A helical minibinder against a Pseudomonas DUF1311 protein

The starting design was a 72-residue minibinder that laid two helices across a largely helical face of its target, a DUF1311 domain-containing protein from Pseudomonas.

Target sequence: MMALSGFTNERIPIVYRKASLILCLSCLPFLSQAADYDIKKYCAKVSESVGGSAQIELGCRDLEADAKAEIPAKNASPKILKYCDQVAKSVGGSYQILGGCIDQELEAQAQLDK

Starting design: DISNEEIASAFESLAIDFLRDVYEKFYNNNGGGGSEEEEEEALRKALLVLRLLARQYMRFFEYFERRRRRRQ

Modelled complex:
């Protein structure tokens, strides 16, 4: 609500501080829903599935880091990000799963827009 | 070094664990109940996750193939 915009810099600092905190917190839930996965935990799980393999764990971490870095450039809508976050979390939180889901959702959206 | 069978086995194990979790959620938590639409949506999500795990497997395969070529 932009009700405080009409009272800028004239009123109680406590009100400004609470309003600023609320606005910051509004941004945090959006970012938290987008991506907040523990790469080390996911890749440890992948490695454990074969009895523990350092080569698999390192490869997993490299590929997860690459996928994480690519997420912002995909420009996925908040709706796609929320859906794909649920998908990625179903396997414990993976940026590779998140990125793949986003790619497929963006492709499907492009087909619907034709 | 790491073999293609070991890579495939890792992702097979991930897929089996995921399917077990899906089965338990649908038949233990929901009492095997839900509308036909809810079951169909859950199946579509499960198939999507499996497709994405297969994609991840292919990326792992490519990653280790590149490492093998660099060692030659």
């Amino acid at each position: 609500m932009m009700a405080l915009s009409g009272f800028t810099n004239e009123r109680i600092p406590i009100v400004y501080r609470k309003a600023s905190l609320i606005l910051c917190l509004s941004c945090l839930p959006f970012l938290s829903q987008a991506a907040d996965y523990d790469i080390k935990k996911y890749c440890a799980k992948v490695s454990e599935s074969v009895g523990g393999s350092a080569q698999i764990e390192l490869g997993c971490r490299d590929l997860e880091a690459d996928a994480k870095a690519e997420i912002p450039a995909k420009n996925a809508s908040p709706k796609i990000l929320k859906y794909c976050d649920q998908v990625a979390k179903s396997v414990g939180g993976s940026y590779q799963i998140l990125g793949g889901c986003i790619d497929q959702e963006l492709e499907a959206q492009a087909q619907l827009d034709k | 070094d790491i073999s293609n069978e070991e890579i495939a086995s890792a992702f097979e194990s991930l897929a089996i664990d995921f399917l077990r979790d899906v089965y338990e959620k649908f038949y233990n938590n929901n009492g095997g109940g839900g509308s036909e639409e809810e079951e169909e949506e859950a199946l579509r999500k499960a198939l999507l996750v499996l497709r994405l795990l297969a994609r991840q497997y292919m990326r792992f395969f490519e990653y280790f193939e590149r490492r093998r070529r660099r060692r030659q």

All structures here were predicted, and every judgment of binding was computed from their interfaces rather than measured.

The binder's second helix made most of the contacts. Its L48, L52 and L53 covered a mostly nonpolar patch running from target Y83 to C101, its Q56 hydrogen-bonded to target Y42 and S94, and its F60, Y63 and F64 lay along target Q55 to L63. On the first helix, A10 and L14 met target K45, V46 and S49, while F18 reached target S90 and V91.

1. The first variant combined V49M and L52Y in the second helix. V49 had grazed target V87, S90 and V91, while L52 had rested against target I97, G100 and C101. Predicted affinity fell sharply, and the binder could not be placed reliably. Crowding by the larger side chains was plausible, but there were no dependable contacts to check.

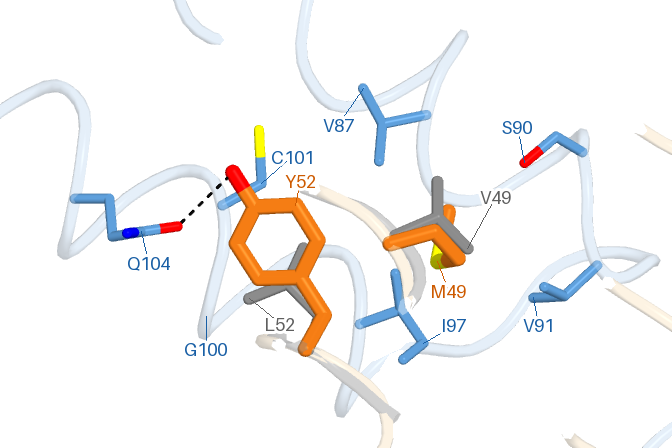
L52Y and V49M near target V87, S90, V91, I97, G100 and C101, with old side chains gray, new ones orange and target residues blue. Each close-up shows one of several predicted models, with close polar atoms joined by dashes; only those that persist from model to model count as bonds in the text.

2. L52Y was next joined by R51S and Y63M. R51 had hydrogen-bonded to target Q104, and Y63 had lain over target G59, D62 and L63, hydrogen-bonding to D62. A large decrease in predicted affinity followed. No trustworthy complex emerged, so the possible loss of those bonds could not be separated from the added bulk at 52.

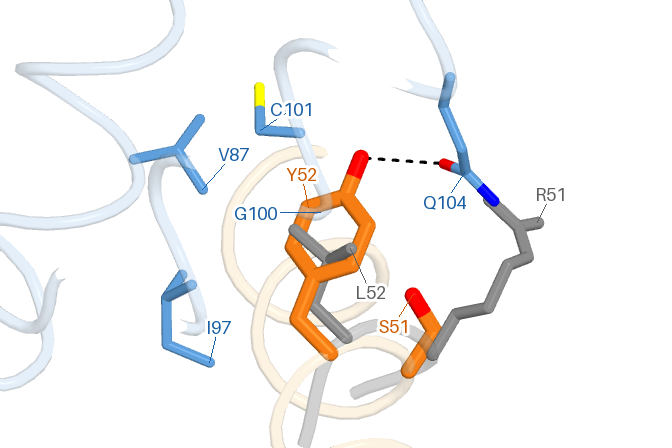
L52Y and R51S beside target I97, G100, C101 and Q104.

3. L48Y, R55Q and Q56E altered the middle of the second helix. L48 had touched target Y83 and V87, R55 had formed a salt bridge with target D103, and Q56 had bonded to target Y42 and S94. Predicted affinity fell steeply, leaving the binding mode uncertain. Glutamate lacks glutamine's hydrogen-bond donor, one possible cause among several.

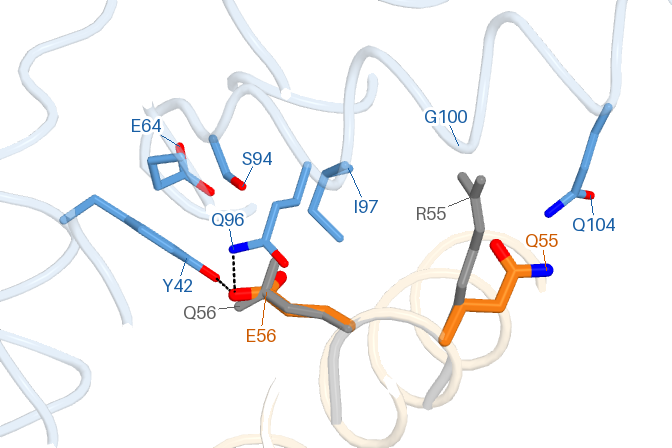
Q56E and R55Q with target Y42, S94, Q96 and G100.

4. This variant carried L14A, L52Y and Q56D. L14 had covered target K45 and V46, L52 had sat over target G100, and Q56 had bridged target Y42 and S94. There was a severe fall in predicted affinity, with no reliable docking. Alanine and aspartate may have been too short to reach the old partners, though the tyrosine confounded that reading.

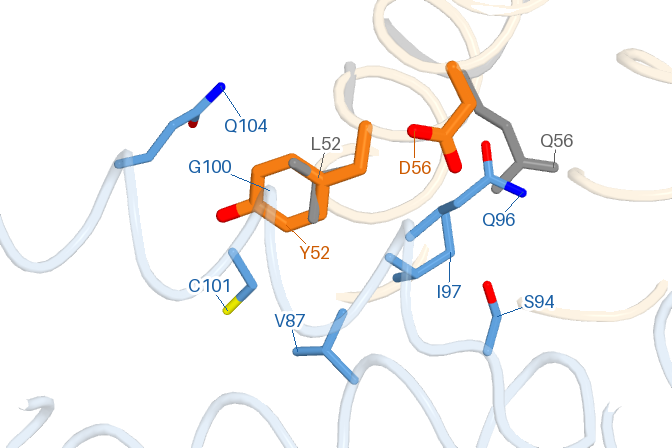
L52Y and Q56D among target S94, Q96, I97, G100 and C101.

5. Near the binder's N terminus came I2V and E6L. I2, in a loop, had leaned on target I56, and E6, in the first helix, had only skimmed target V50 and I56. Predicted affinity rose, and this became the working design. V2 met target Q55 and I56, while L6 settled against target V50 and I56. Those nonpolar side chains probably suited leucine better than a carboxylate, although neither substitution was tested alone.

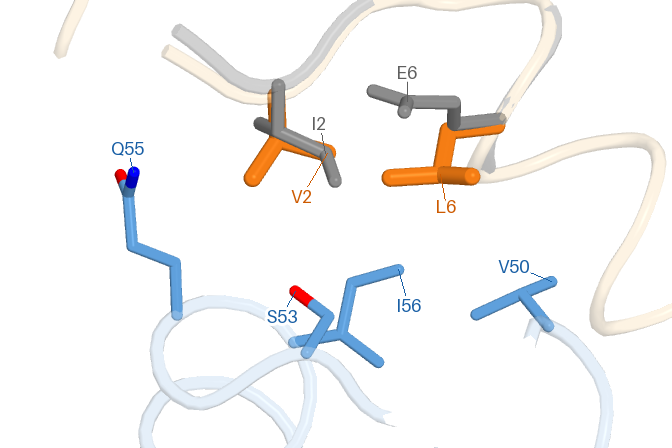
I2V and E6L alongside target V50, S53, Q55 and I56.

6. A10L, K45S and L53W spanned both helices. A10 had made a backbone hydrogen bond to target S49, binder K45 had brushed target Y83 and Q86, and L53 had fitted against target V91 and I97. Predicted affinity decreased greatly. L10 reached target V46 and V50, S45 made no lasting contact, and W53 added a hydrogen bond to target Y42. However, binder L14, Q56 and F60 each lost some packing, suggesting that the extra bulk disturbed how the helices were seated.

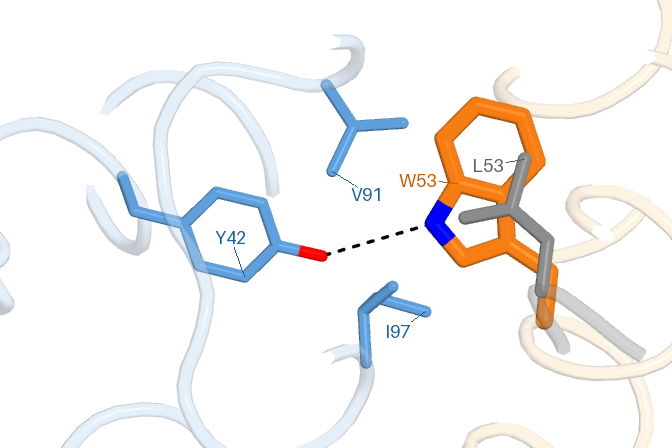
L53W next to target Y42, V91 and I97.

7. V2T was paired with L53F. The valine had contacted target Q55 and I56, the leucine target V91 and I97. Together they brought a steep fall in predicted affinity. T2 let go of the target, and F53 merely kept leucine's partners. A more polar loop residue, an ill-fitting ring, or both could have been responsible.

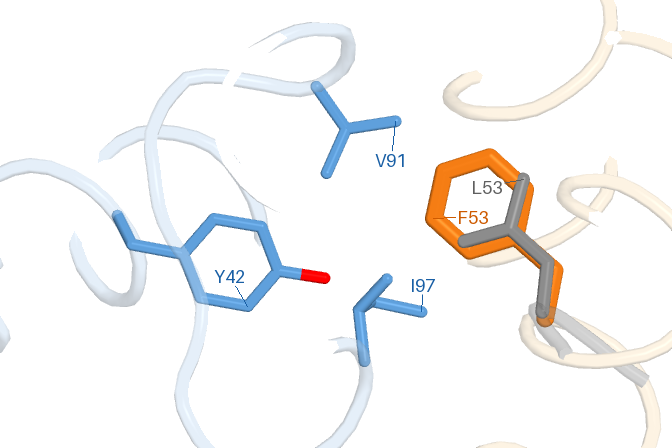
L53F with target Y42, V91 and I97.

8. L6F and F18W enlarged side chains on the first helix, where L6 had touched target V50 and I56, and F18 target S90. Predicted affinity fell heavily. F6 retained only target V50, and W18 switched to target Y42 and K45. Despite gains at binder A10 and Q56, V2 lost target I56 and L53 lost target V91, so the larger groups seemed to displace useful nonpolar packing.

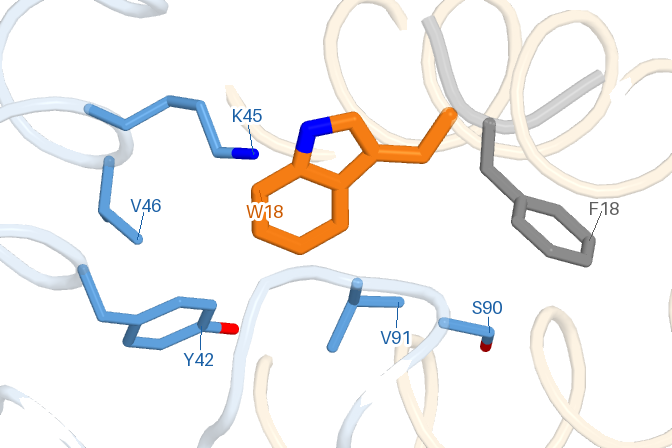
F18W amid target Y42, K45, V46, S90 and V91.

9. V49T, R55Q and F60M all lay in the second helix. V49 had been at the fringe of target V87, S90 and V91, R55 had engaged target G100 and D103, and F60 had covered target G59, C60 and L63. Predicted affinity increased, and all three were carried forward. M60 kept the ring's partners, T49 stayed marginal, and binder Q55 only grazed target Q104. Binder K45 now lay against target Y83 and bonded to Q86, while L48 lost its packing with target V87. The salt bridge appeared dispensable, and the helix may have settled differently.

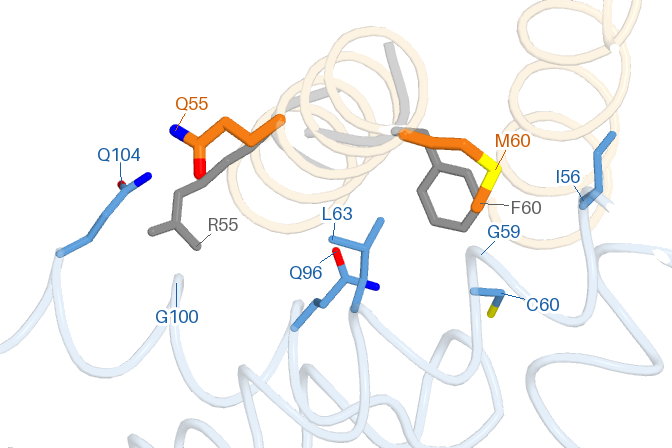
F60M and R55Q near target G59, C60, L63, G100 and Q104.

10. The next substitutions were L14Q, R51T and L52F. L14 had rested on target K45 and V46, R51 had bonded to target Q104, and L52 had covered target I97, G100 and C101. The result was a decrease in predicted affinity. Q14 hydrogen-bonded to target Y42, T51 disengaged, and F52 spread onto target V87 and Q104. The added contacts apparently did not repay the losses, which included binder A10's bond to target S49.

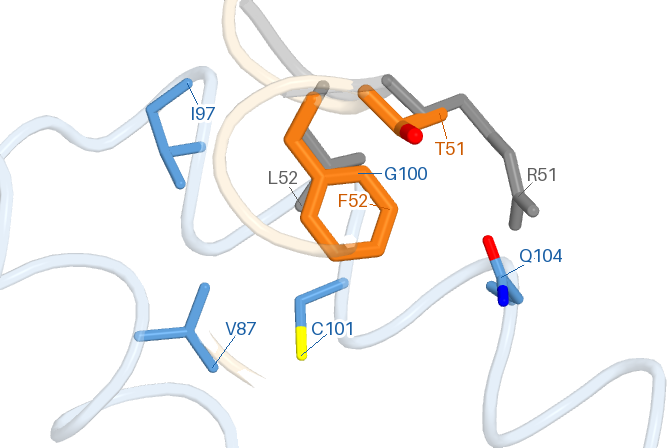
L52F and R51T beside target V87, I97, G100, C101 and Q104.

11. L48Y and Y63L exchanged residue types along the second helix. L48 had by now only loosely approached target Y83, V87, C101 and Q104, whereas Y63 had held its bond to target D62. Predicted affinity fell. Y48 packed more closely and hydrogen-bonded to target E105, but binder L63 lost target D62 and binder K45 came off target Y83. The new interactions were probably worth less than the old.

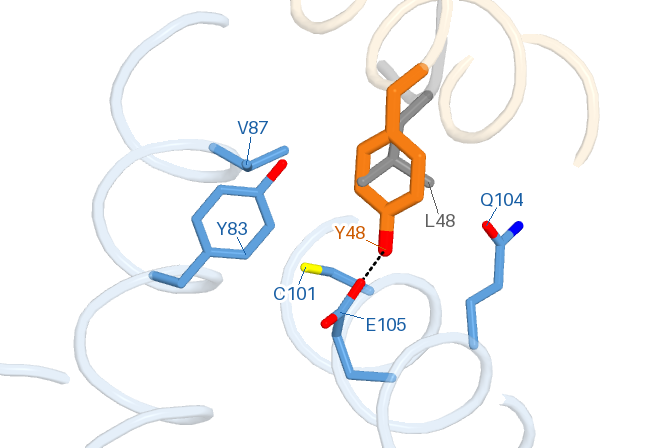
L48Y with target Y83, V87, C101, Q104 and E105.

12. S9A, L14M and N28E changed the first helix. S9 had skirted target V50, L14 had touched target K45 and V46, and N28 had no regular partner. Predicted affinity held about level, so the working design stayed. M14 extended to target Y42 and S49, and binder S13 also engaged target S49. These gains may have been offset as A10 lost its bond to that serine and M60 left target L63.

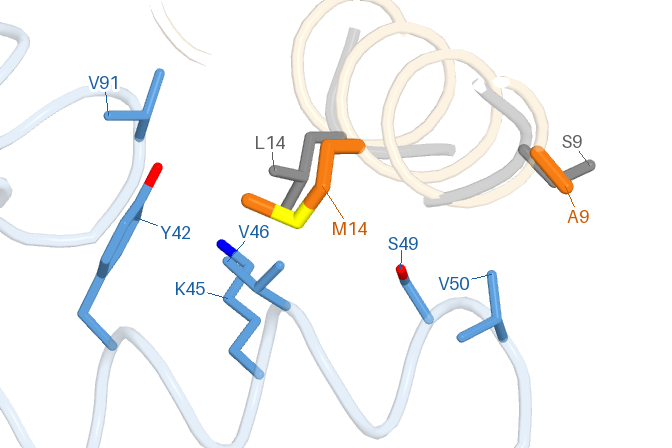
L14M and S9A near target Y42, K45, V46, S49 and V50.

13. S13F and T49Q replaced small residues at the margins, S13 near target S49 and T49 near target V87, S90 and V91. Predicted affinity decreased sharply. F13 lay against target S49, and Q49 hydrogen-bonded to target S90 and the backbone of V87. Meanwhile binder F18 lost target S90 and binder K45 lost target Y83, as though filling these margins had pushed established contacts aside.

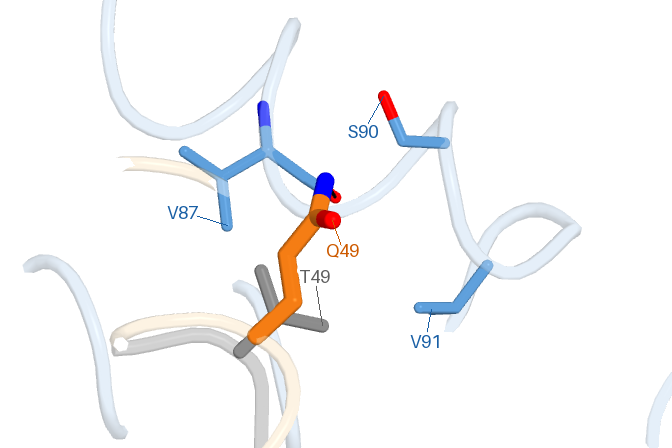
T49Q next to target V87, S90 and V91.

14. E41V removed a charge from the second helix and L53E added one. E41 had scarcely reached target Y83, while L53 had nestled against target V91 and I97. The fall in predicted affinity was large. V41 found no stable partner, E53 kept only target V91, and binder A10 and L14 lost contacts. Placing a carboxylate against nonpolar surface was a likely cost, though it was not isolated.

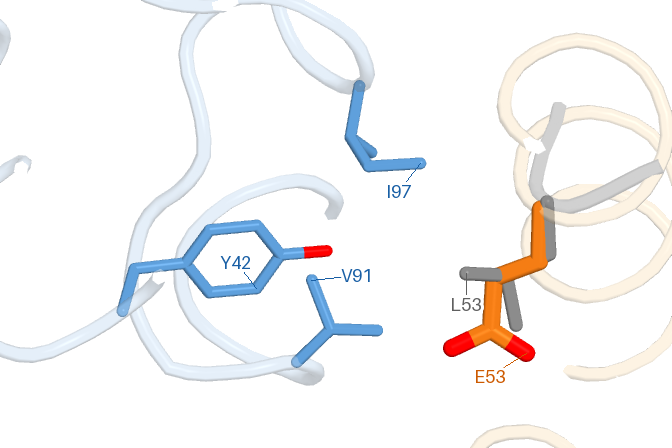
L53E beside target Y42, V91 and I97.

15. R44K accompanied L52Y. R44 had made only glancing contact with target Y83, and L52 had occupied its site on target I97, G100 and C101. Predicted affinity fell far below that of the working design. K44 was disengaged, while Y52 kept leucine's partners and added target V87 and Q104, so the contacts alone did not explain the loss. Since every variant containing L52Y fared badly, I suspected that the shallow surface over target G100 left too little room for it.

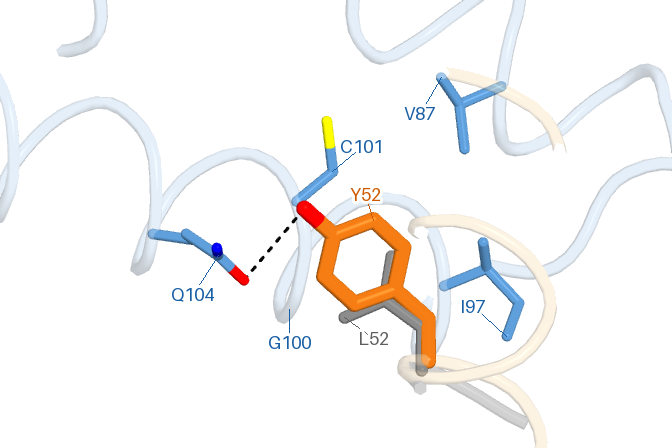
L52Y among target V87, I97, G100, C101 and Q104.

16. S9A was tried with Y23E, both in the first helix. S9 had lightly touched target V50, and Y23 had no persistent target contact. Predicted affinity was essentially unchanged, and neither was kept. A9 and E23 remained just as peripheral, which probably explained the indifference.

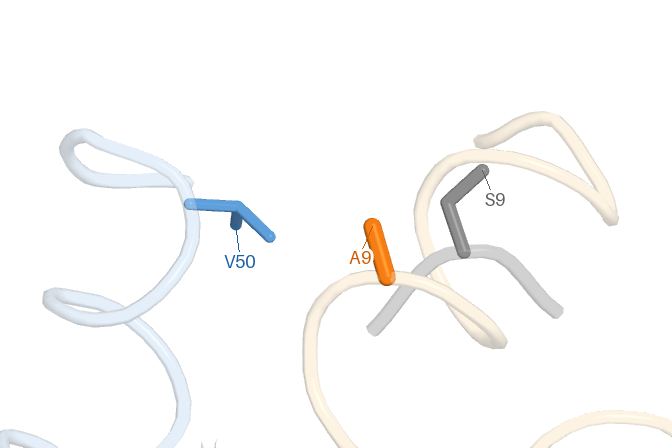
S9A beside target V50.

17. K25Y, L48W, L52H and L53W introduced aromatic rings together. K25 had been outside the interface, L48 loosely near target Y83 and V87, and L52 and L53 on the patch around target I97. Predicted affinity decreased drastically, and no dependable arrangement of the complex was found. Rigid rings in place of the clustered leucines may have overfilled that face.

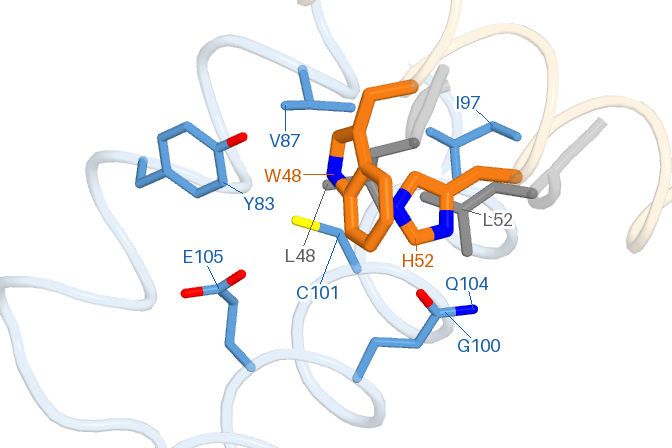
L52H and L48W with target Y83, V87, I97, G100, C101 and Q104.

18. L14M was combined with K25E, G31A and F61K. Only L14 had consistently touched the target, at K45 and V46. Predicted affinity rose, and the working design took all four. M14 added target Y42, binder A10 gained target V50 and F11 gained target V46, although M60 lost target L63. The other new residues stayed out of contact. Because L14M had brought no net gain in variant 12, they may have helped indirectly, perhaps through helix stability or surface charge.

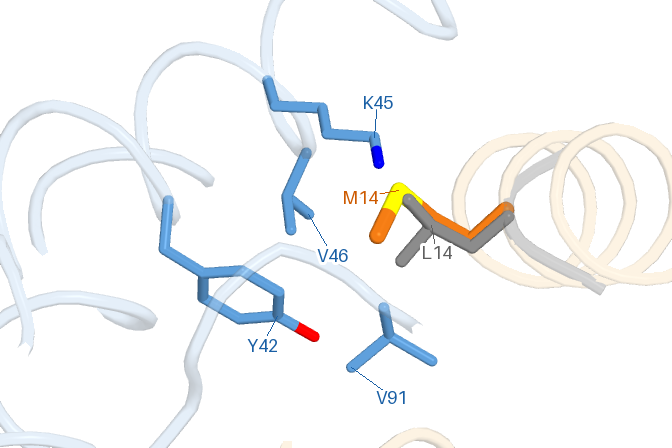
L14M near target Y42, K45, V46 and V91.

19. This variant carried S9A, N29A and M58E. S9 had hovered near target V50, while N29 and M58 had no regular target partners. Predicted affinity hardly moved, and the substitutions were not retained. A9 still just brushed target V50 and the others stayed unengaged, consistent with positions that contributed little.

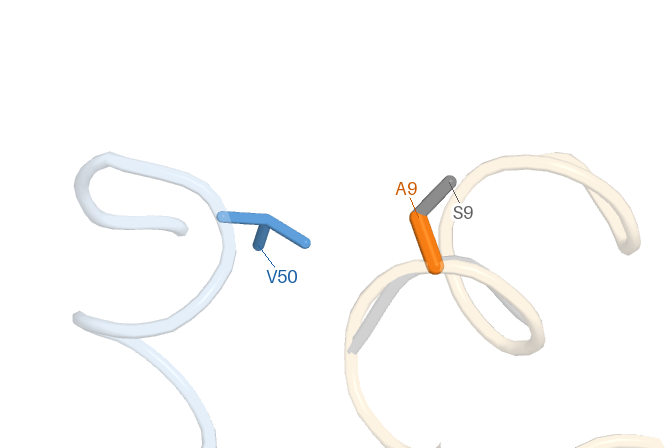
S9A and the neighboring target V50.

The best design overall was variant 18, carrying I2V, E6L, L14M, K25E, G31A, V49T, R55Q, F60M and F61K. Its predicted affinity had risen far above that of the starting design, and its interface was modelled with confidence.

Final design: DVSNELIASAFESMAIDFLRDVYEEFYNNNAGGGSEEEEEEALRKALLTLRLLAQQYMRMKEYFERRRRRRQ

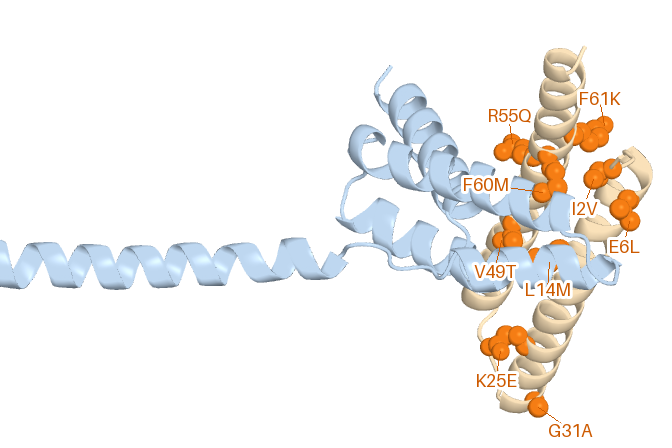
The whole final complex, with the target pale blue, the binder pale orange and side chains that differ from the start as orange spheres.

For this target, the predictions favored moderately sized nonpolar side chains on both helices. Binder L52 and L53 covered target V91, I97, G100 and C101, while V2 and L6 covered the patch around target V50 and I56. Leucine or methionine suited position 14, methionine served at 60, and phenylalanines remained at 18 and 64. Around this packing, the preferred design kept hydrogen bonds from binder Q56 to target Y42 and S94, R51 to target Q104, Y63 to target D62, K45 to target Q86, and the A10 backbone to target S49.

The predictions disfavored variants with rings at 52 or 53, a charge at 53, or extra bulk at 10, 13, 18, 48 or 49, as well as those replacing R51, Q56 or Y63. Because substitutions always came in groups, these were trends rather than isolated effects. Larger side chains often gained contacts while others were lost elsewhere, and the modelled preference was for a close fit that left both helices seated.